# Design review: a minibinder against a DUF3077 protein

The target is a DUF3077 domain-containing protein from Enterobacterales, and the sequence shown may be just one domain of it. Its binding site is a largely hydrophobic helical surface, interspersed with polar and acidic side chains.

Target sequence: MKHVNAVVAIQHPQPVAVLTQQQSPLNSVSIDIHNADKYAKLLAEMYTGNVHTALMKHDPEAATHIATLFYELCSTTDRAAMRINRLSNQLAQGGAI

Starting binder, 74 residues: MTFREKLNQIFDEIAEASGFTPEQQAKFDNNRSIIVTGLTFIVSVIDFSEEFKERLLSIFRPIVRVIAEAIKEA

Predicted complex (target, then binder):
């Protein structure tokens, strides 16, 4: 990739830029999805501490229900992050997709 | 109303009911910023069903009440 990208670093019409350009929009989407996963996990962590403890004392069914919803949220964002990682790896291996 | 507007409304209603001092209001608003920004970003990137988004909103009302109570007791 490095020796191919010497052409990308130079302002010439080059075929190497095609693959690099295709990766740029994917990188932006990947960053957003990974940030969404990070934020979901931080919110779940915020809940898991003092809020969960306080709710368990007064309404354990509600506290458990909320924990289940955070689990579902985090599972969804984690799965999206794993899927975009898999796509990125496939493209790096020569666009076998 | 947008998801962000509904979420902010929950914070507004609880703040009004809580009677915060200016210092308490600043702490509450810091928590608001983190939660509203984070959750709104998540739902802007990941396409959740409208039903799931409504469930998220419904669970944040008791969460925000606990936050408000903790601020008042500090």
């Amino acid at each position: 990739m490095k020796h191919v990208n010497a052409v990308v670093a130079i302002q010439h019409p080059q075929p190497v830029a095609v693959l690099t350009q295709q990766q740029s929009p994917l990188n932006s989407v990947s960053i957003d999805i990974h940030n969404a996963d990070k934020y979901a996990k931080l919110l779940a962590e915020m809940y898991t501490g003092n809020v969960h403890t306080a709710l368990m004392k007064h309404d354990p069914e509600a506290a458990t229900h909320i924990a289940t919803l955070f689990y579902e949220l985090c599972s969804t964002t984690d799965r999206a992050a794993m899927r975009i990682n898999r796509l990125s790896n496939q493209l790096a291996q020569g666009g076998a997709i | 109303m947008t998801f962000r507007e509904k979420l902010n409304q929950i914070f507004d209603e609880i703040a009004e009911a809580s009677g915060f001092t200016p210092e308490q209001q600043a702490k509450f608003d810091n928590n608001r910023s983190i939660i509203v920004t984070g959750l709104t970003f998540i739902v802007s990137v990941i396409d959740f069903s409208e039903e799931f988004k409504e469930r998220l909103l419904s669970i944040f009302r008791p969460i925000v009440r606990v936050i408000a109570e903790a601020i008042k007791e500090a």

Helix 2 of the binder lies along the target from D32 to M46, while the following loop and helix 3 cover target residues such as V51, L69, F70 and L73. Every structure and outcome here is a computed prediction, with no laboratory measurement behind it. Each round makes one or more replacements in the baseline, the best design so far, and is judged against it.

## Helix 2 and the flank of helix 3

Round 1 examines F to N at position 41 with I to F at position 42. The binder's F41 rests against target D32, N35, A36 and Y39, and its I42 against target A36, Y39 and A40. Predicted binding is greatly diminished, and the baseline stays. The variant has no reliable placement on the target. Losing a ring at 41 or crowding the helix at 42 could each be responsible.

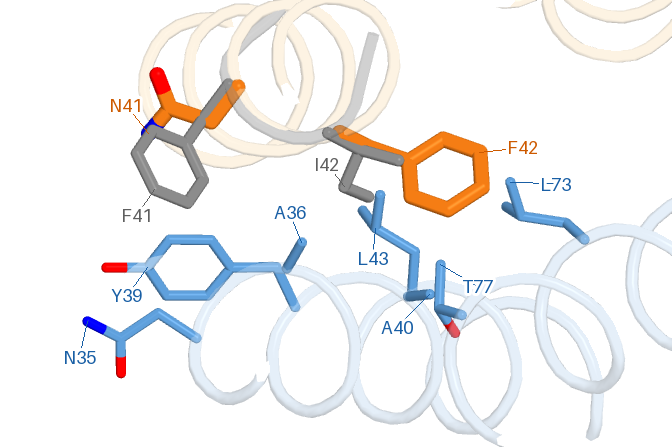
I to F at 42 and F to N at 41, overlaid on the earlier pose, with old side chains gray, new ones orange and target residues, including A36, Y39 and A40, blue. Throughout, dashed lines are the polar contacts of just the one model drawn; the text follows the consensus of the predictions, so the two can differ.

Round 2 combines T to E at position 37 with P to I at position 62. T37 has no consistent partner, and P62, in helix 3, only grazes target I66. Against the baseline, the pair is predicted to bind more strongly, and both replacements carry forward. E37 stays uninvolved, while I62 meets target L55 and I66. Elsewhere, binder I46 gains target T77 and binder V66 loses target L55. Exchanging a helix-disrupting proline for a larger hydrophobic residue is a plausible cause, though it is not tested alone.

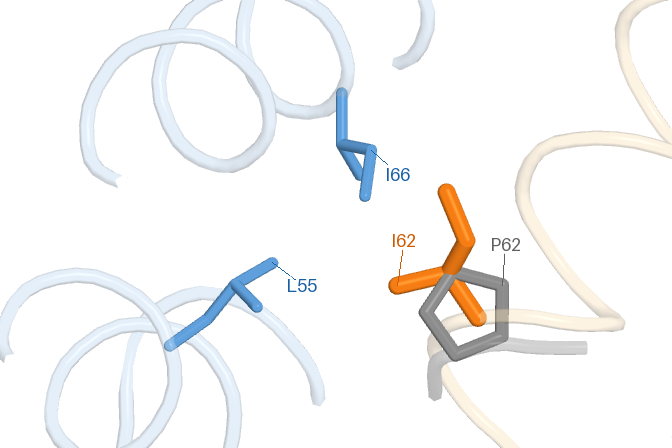
P to I at position 62, with target L55 and I66.

## The aromatic side chains and the end of helix 3

Round 3 makes F to W at position 41 and F to Q at position 48. F41 covers the target patch from D32 to Y39, and F48, in the loop, lies on target L73 and T76. For this pair, the computed verdict is strongly unfavorable, and neither is kept. No dependable bound structure emerges. Tryptophan may be too bulky, or glutamine too polar to cover a leucine.

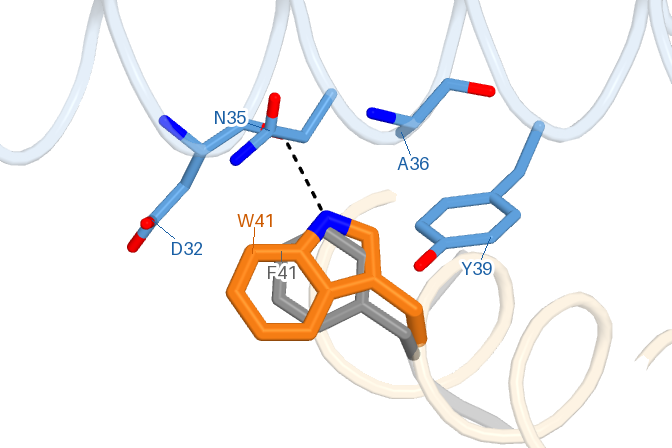
F to W at position 41, with target D32, N35, A36 and Y39.

Round 4 pairs F to H at position 41 with F to R at position 52. F41 sits on the same patch, and F52, in helix 3, touches target L69, E72 and L73. The result for modelled binding is a large loss relative to the baseline. H41 keeps its neighbors and hydrogen-bonds to the backbone of target D32, while R52 trades the old ring's packing for a hydrogen bond to target T76. Binder I46 and R55 lose target T77 and L69, respectively. The new hydrogen bonds apparently cannot repay the lost hydrophobic burial.

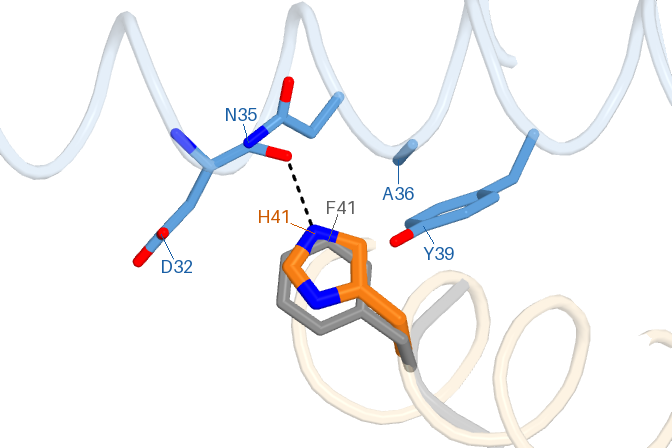
F to H at position 41, beside target D32, N35, A36 and Y39.

Round 5 is A to Q at position 70, near the end of helix 3, where alanine makes no lasting target contact. Due to this replacement, the predicted interaction is reinforced, and Q70 joins the baseline. It hydrogen-bonds to the backbone of target N50, and binder I63 picks up target I66. Glutamine probably helps by reaching a polar partner without giving up any packing.

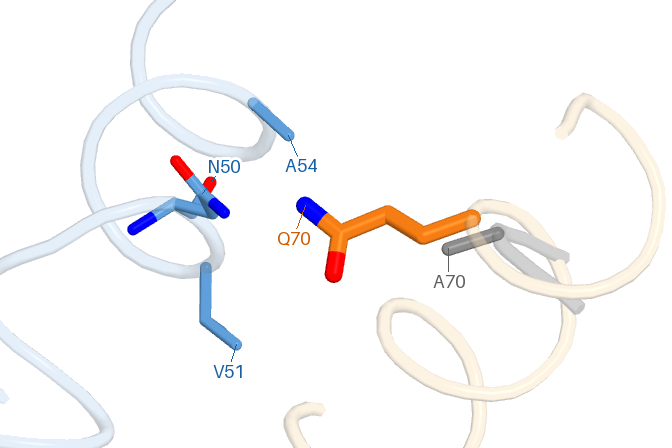
A to Q at position 70, with target N50, V51 and A54.

## The patches around target A36 and L69

Round 6 repeats F to N at position 41 and I to F at position 42 on the updated baseline, where both original residues still lie against target A36 and Y39. Once the pair is introduced, the design is expected to be a far weaker binder, and it is set aside. Again its placement is uncertain, suggesting that the additions on helix 3 cannot compensate for disrupting this patch.

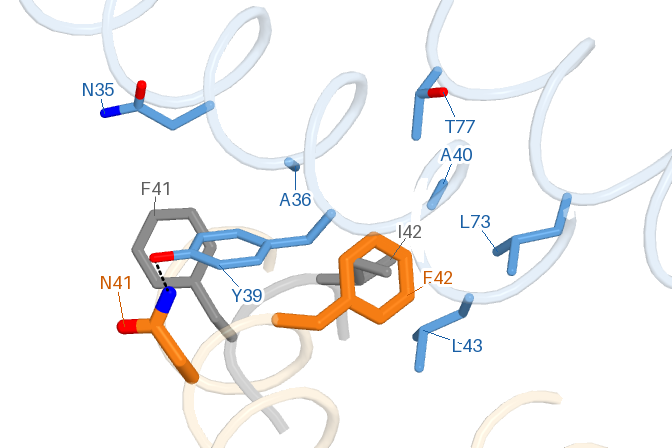
I to F at 42 and F to N at 41, with target residues including N35, A36, Y39 and A40.

Round 7 examines I to R at position 42 with R to S at position 55. I42 fits against target A36, Y39 and A40, while R55, in helix 3, leans on target L69 and forms a salt bridge with target E72. Computed binding is sharply diminished. With no trustworthy complex to inspect, burying a charge at 42 and removing the salt bridge at 55 are both possible causes.

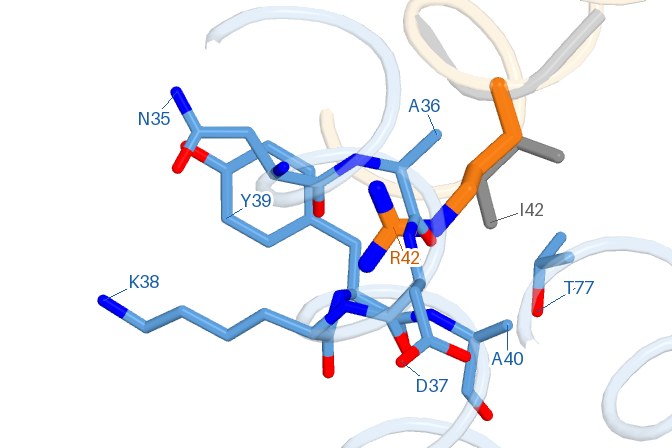
I to R at position 42, overlaid on the earlier pose, with target residues including A36, Y39 and A40.

Round 8 tests F to V at position 41 alone, removing the ring that spans target D32, N35, A36 and Y39. Against the baseline, predicted binding is weaker. Valine retains target N35 and Y39 but misses D32 and A36, although binder I42 gains target L73. A small hydrophobic side chain seems unable to cover the whole patch.

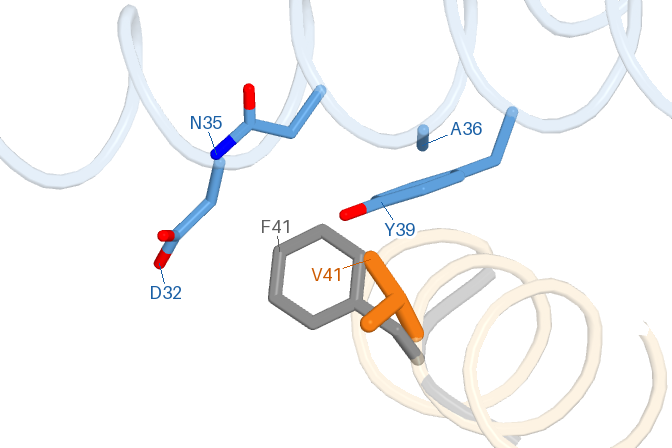
F to V at position 41, with target D32, N35, A36 and Y39.

Round 9 brings I to M at position 34 and R to H at position 55. I34, in helix 2, just brushes target L43, and R55 engages target L69 and E72. For these replacements, the predicted verdict is unfavorable. Binder M34 and I63 both reach target M46, but H55 loses the salt bridge and scarcely meets target L69. The losses at 55 may outweigh the added packing.

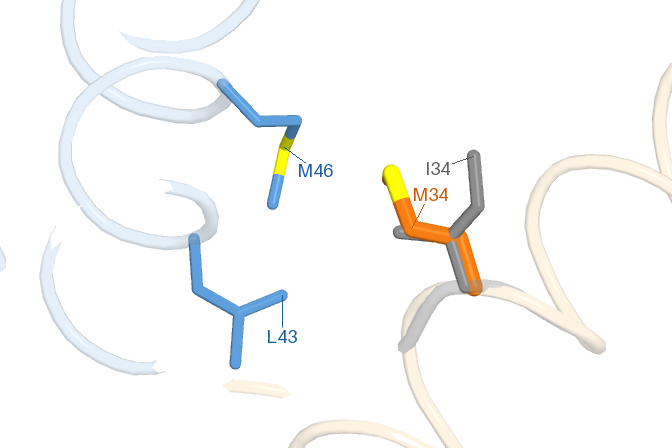
I to M at position 34, with target L43 and M46.

Round 10 changes only that arginine, the partner of target L69 and E72, with R to I at position 55. The result for computed binding is a large loss relative to the baseline. I55 has no salt bridge and only skims target L69, and binder F52 loses target E72 and L73. Arginine's length and charge likely both matter, and may help keep the neighboring ring seated.

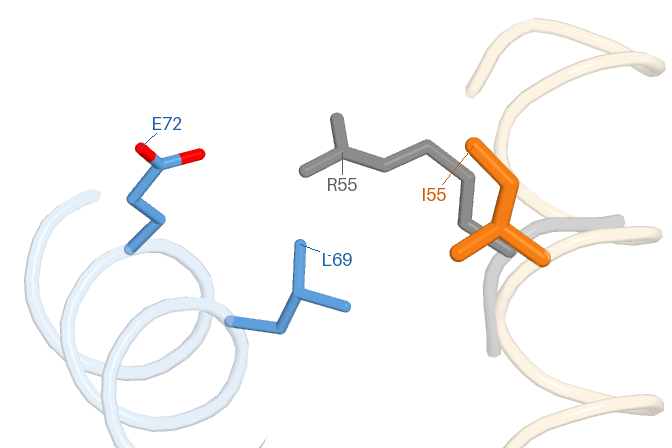
R to I at position 55, with target L69 and E72.

Round 11 joins T to S at position 21 with V to S at position 45. T21 is a loop residue with no regular target contact, while V45, at the end of helix 2, meets target D32, I33 and A36. Due to the pair, the modelled interaction is severely undermined. S21 remains uninvolved, and S45 keeps only target D32. Lost nonpolar contact at 45 is the likelier explanation, though an effect from the loop is not excluded.

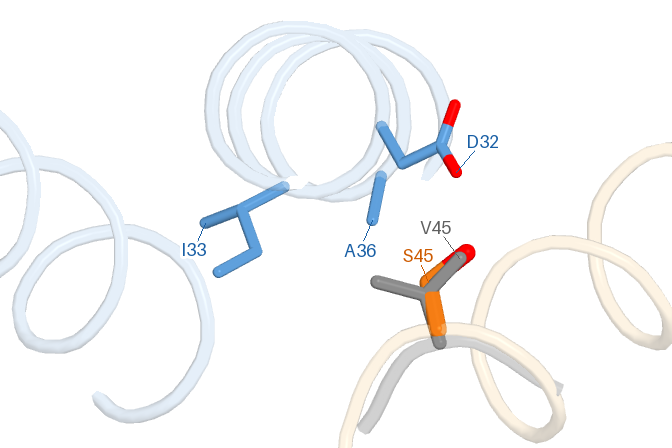
V to S at position 45, with target D32, I33 and A36.

## The surface around target M46, V51 and F70

Round 12 makes L to V at position 56 and F to W at position 60, both in helix 3. L56 contacts target L69, and F60 contacts target F70. Once these are introduced, the design is predicted to be a much weaker binder. It has no convincing bound arrangement. Valine's shorter reach and poorer helix propensity, or tryptophan's bulk, could be at fault.

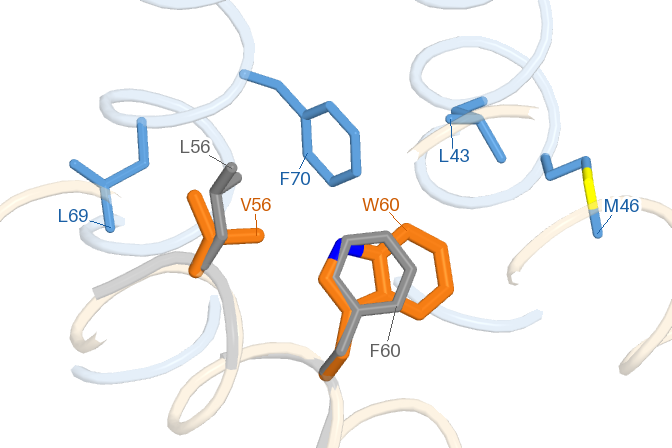
F to W at 60 and L to V at 56, with target L43, M46, L69 and F70.

Round 13 examines I to F at position 35, in helix 2, where isoleucine rests on target M46. Predicted binding is diminished. F35 adds target L43, and binder I34 and I42 gain target M46 and L73, respectively, but binder F60 parts from target F70. The larger ring may disturb an aromatic pairing worth more than the contacts it brings.

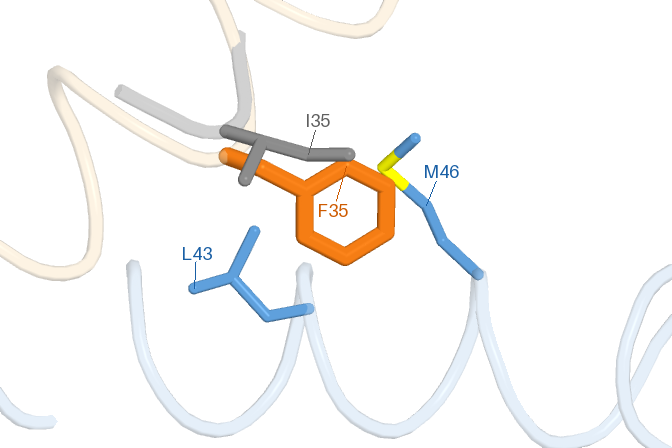
I to F at position 35, with target L43 and M46.

Round 14 is V to D at position 66, a helix 3 residue lying against target V51. Against the baseline, expected binding is far weaker. D66 still touches V51, so the contacts alone do not explain the drop. The cost of stripping water from a carboxylate beside a nonpolar surface might.

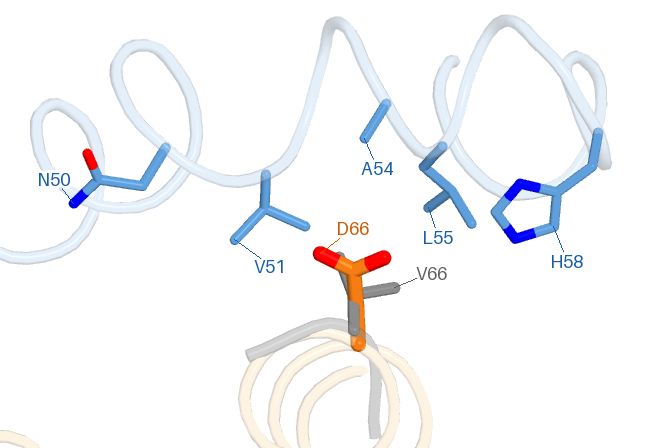
V to D at position 66, with target residues including V51, A54 and L55.

Round 15 combines I to A at position 59 with I to M at position 63, both in helix 3. I59 touches target I66 and L69, and I63 touches target Y47, V51, I66 and F70. For this pair, the computed verdict is favorable, and both enter the baseline. A59 only grazes its former partners, while M63 lies against target M46, Y47 and F70. Binder I34 gains target M46, and binder I35 and F60 gain target L43. A smaller residue beside a flexible one may let the helices settle closer, but neither replacement can be credited alone.

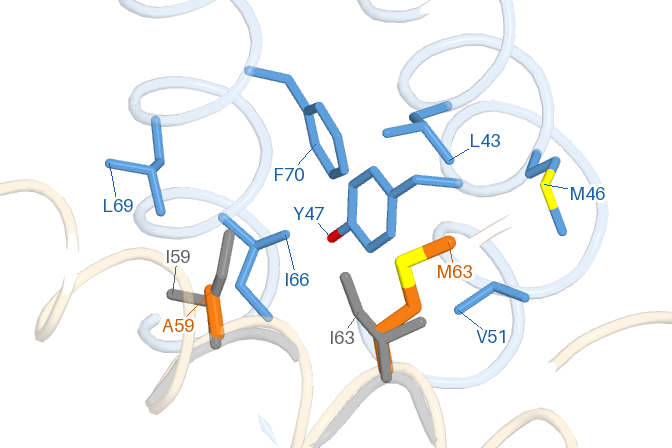
I to M at 63 and I to A at 59, with target residues including M46, Y47, I66, L69 and F70.

## Along helix 2 and into the loop

Round 16 is N to Q at position 31, where asparagine makes glancing contact with target M46. The result for predicted binding is approximate parity with the baseline, so N31 stays. Glutamine touches M46 just as lightly, suggesting that extra length makes little difference at this margin.

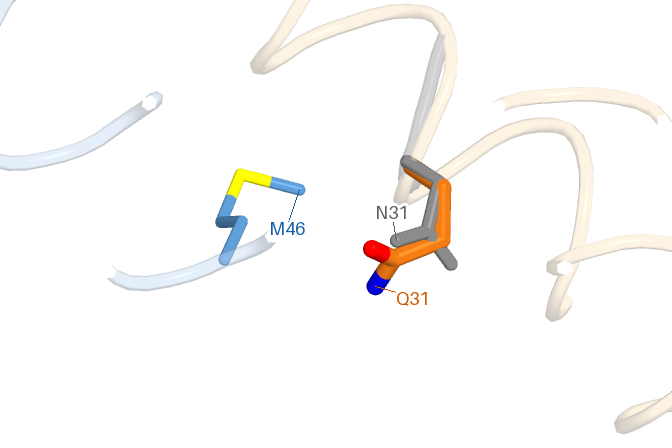
N to Q at position 31, with target M46.

Round 17 is I to Q at position 46, a loop residue resting on target T77. Due to this replacement, the computed interaction is undermined, and I46 stays. Q46 keeps the contact and adds a hydrogen bond to T77. Binder I42 gains target L73, but binder V45 loses target A36. The bond probably fails to offset burying a polar group and loosening its neighbor.

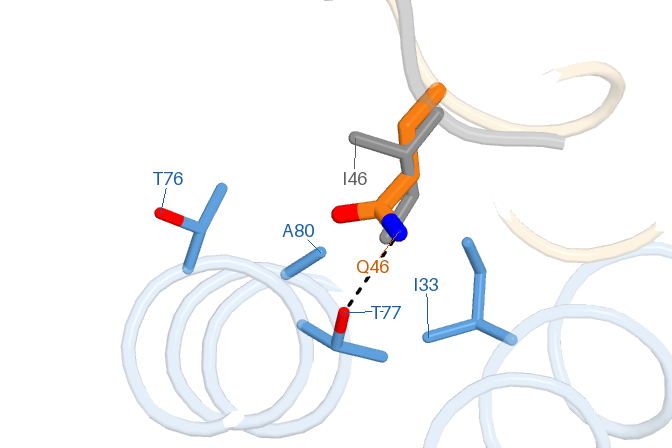
I to Q at position 46, with target I33, T76, T77 and A80.

Round 18 is L to I at position 39, which faces target L43. Once it is introduced, the design is predicted to be neither appreciably tighter nor weaker, and L39 stays. I39 touches target L43 and L73. Binder I42 and I67 gain target L73 and V51, respectively, while binder F60 loses target L43. The similar side chain seems to redistribute packing with little net effect.

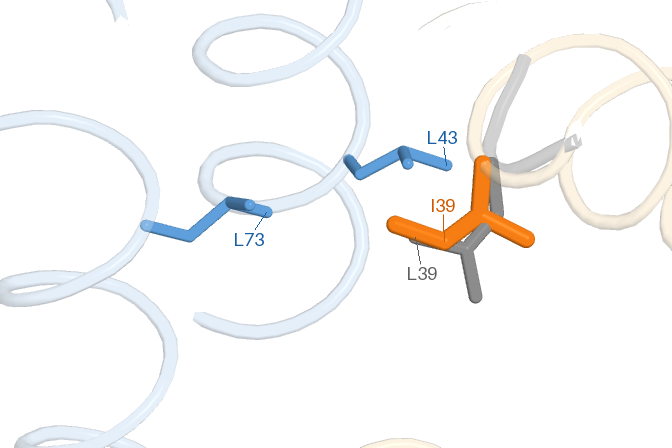
L to I at position 39, with target L43 and L73.

## The whole interface

The best design is the round 15 variant, predicted to bind far better than the start, with a confidently modelled interface. It carries T to E at 37, I to A at 59, P to I at 62, I to M at 63 and A to Q at 70.

Final binder: MTFREKLNQIFDEIAEASGFTPEQQAKFDNNRSIIVEGLTFIVSVIDFSEEFKERLLSAFRIMVRVIAEQIKEA

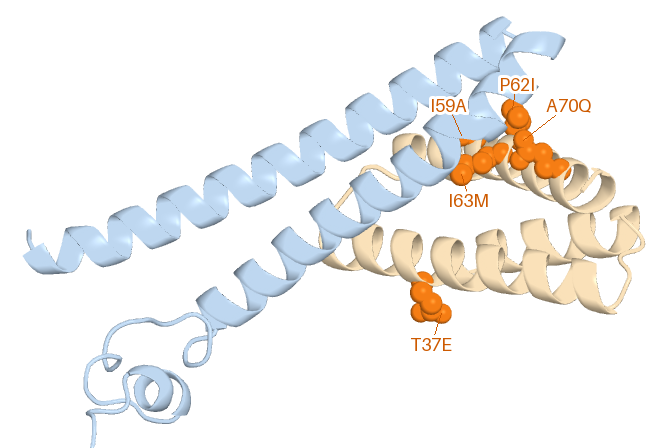
The final complex, with the target pale blue, the binder pale orange and side chains that differ from the start as orange spheres.

The predictions favor a broad hydrophobic face with closely matched side-chain sizes. On binder helix 2, that means phenylalanine at 41 and aliphatic residues at 42 and 45 around target A36, with aliphatic residues at 35 and 39 by target L43. In the binder's loop and helix 3, they favor keeping I46, F48, F52, L56 and F60 over the target stretch from L69 to T77, and a nonpolar residue at 66 against target V51. Isoleucine at 62, tested alongside E37, is preferred to proline, and a small residue at 59 is favored together with methionine at 63.

The favored polar contacts are binder R55 with target E72 and binder Q70 with the backbone of target N50. The predictions argue against shortening and neutralizing that arginine, shrinking F41, enlarging the residue at 35, or exchanging established hydrophobic contacts for polar or charged side chains, even when a hydrogen bond comes with them.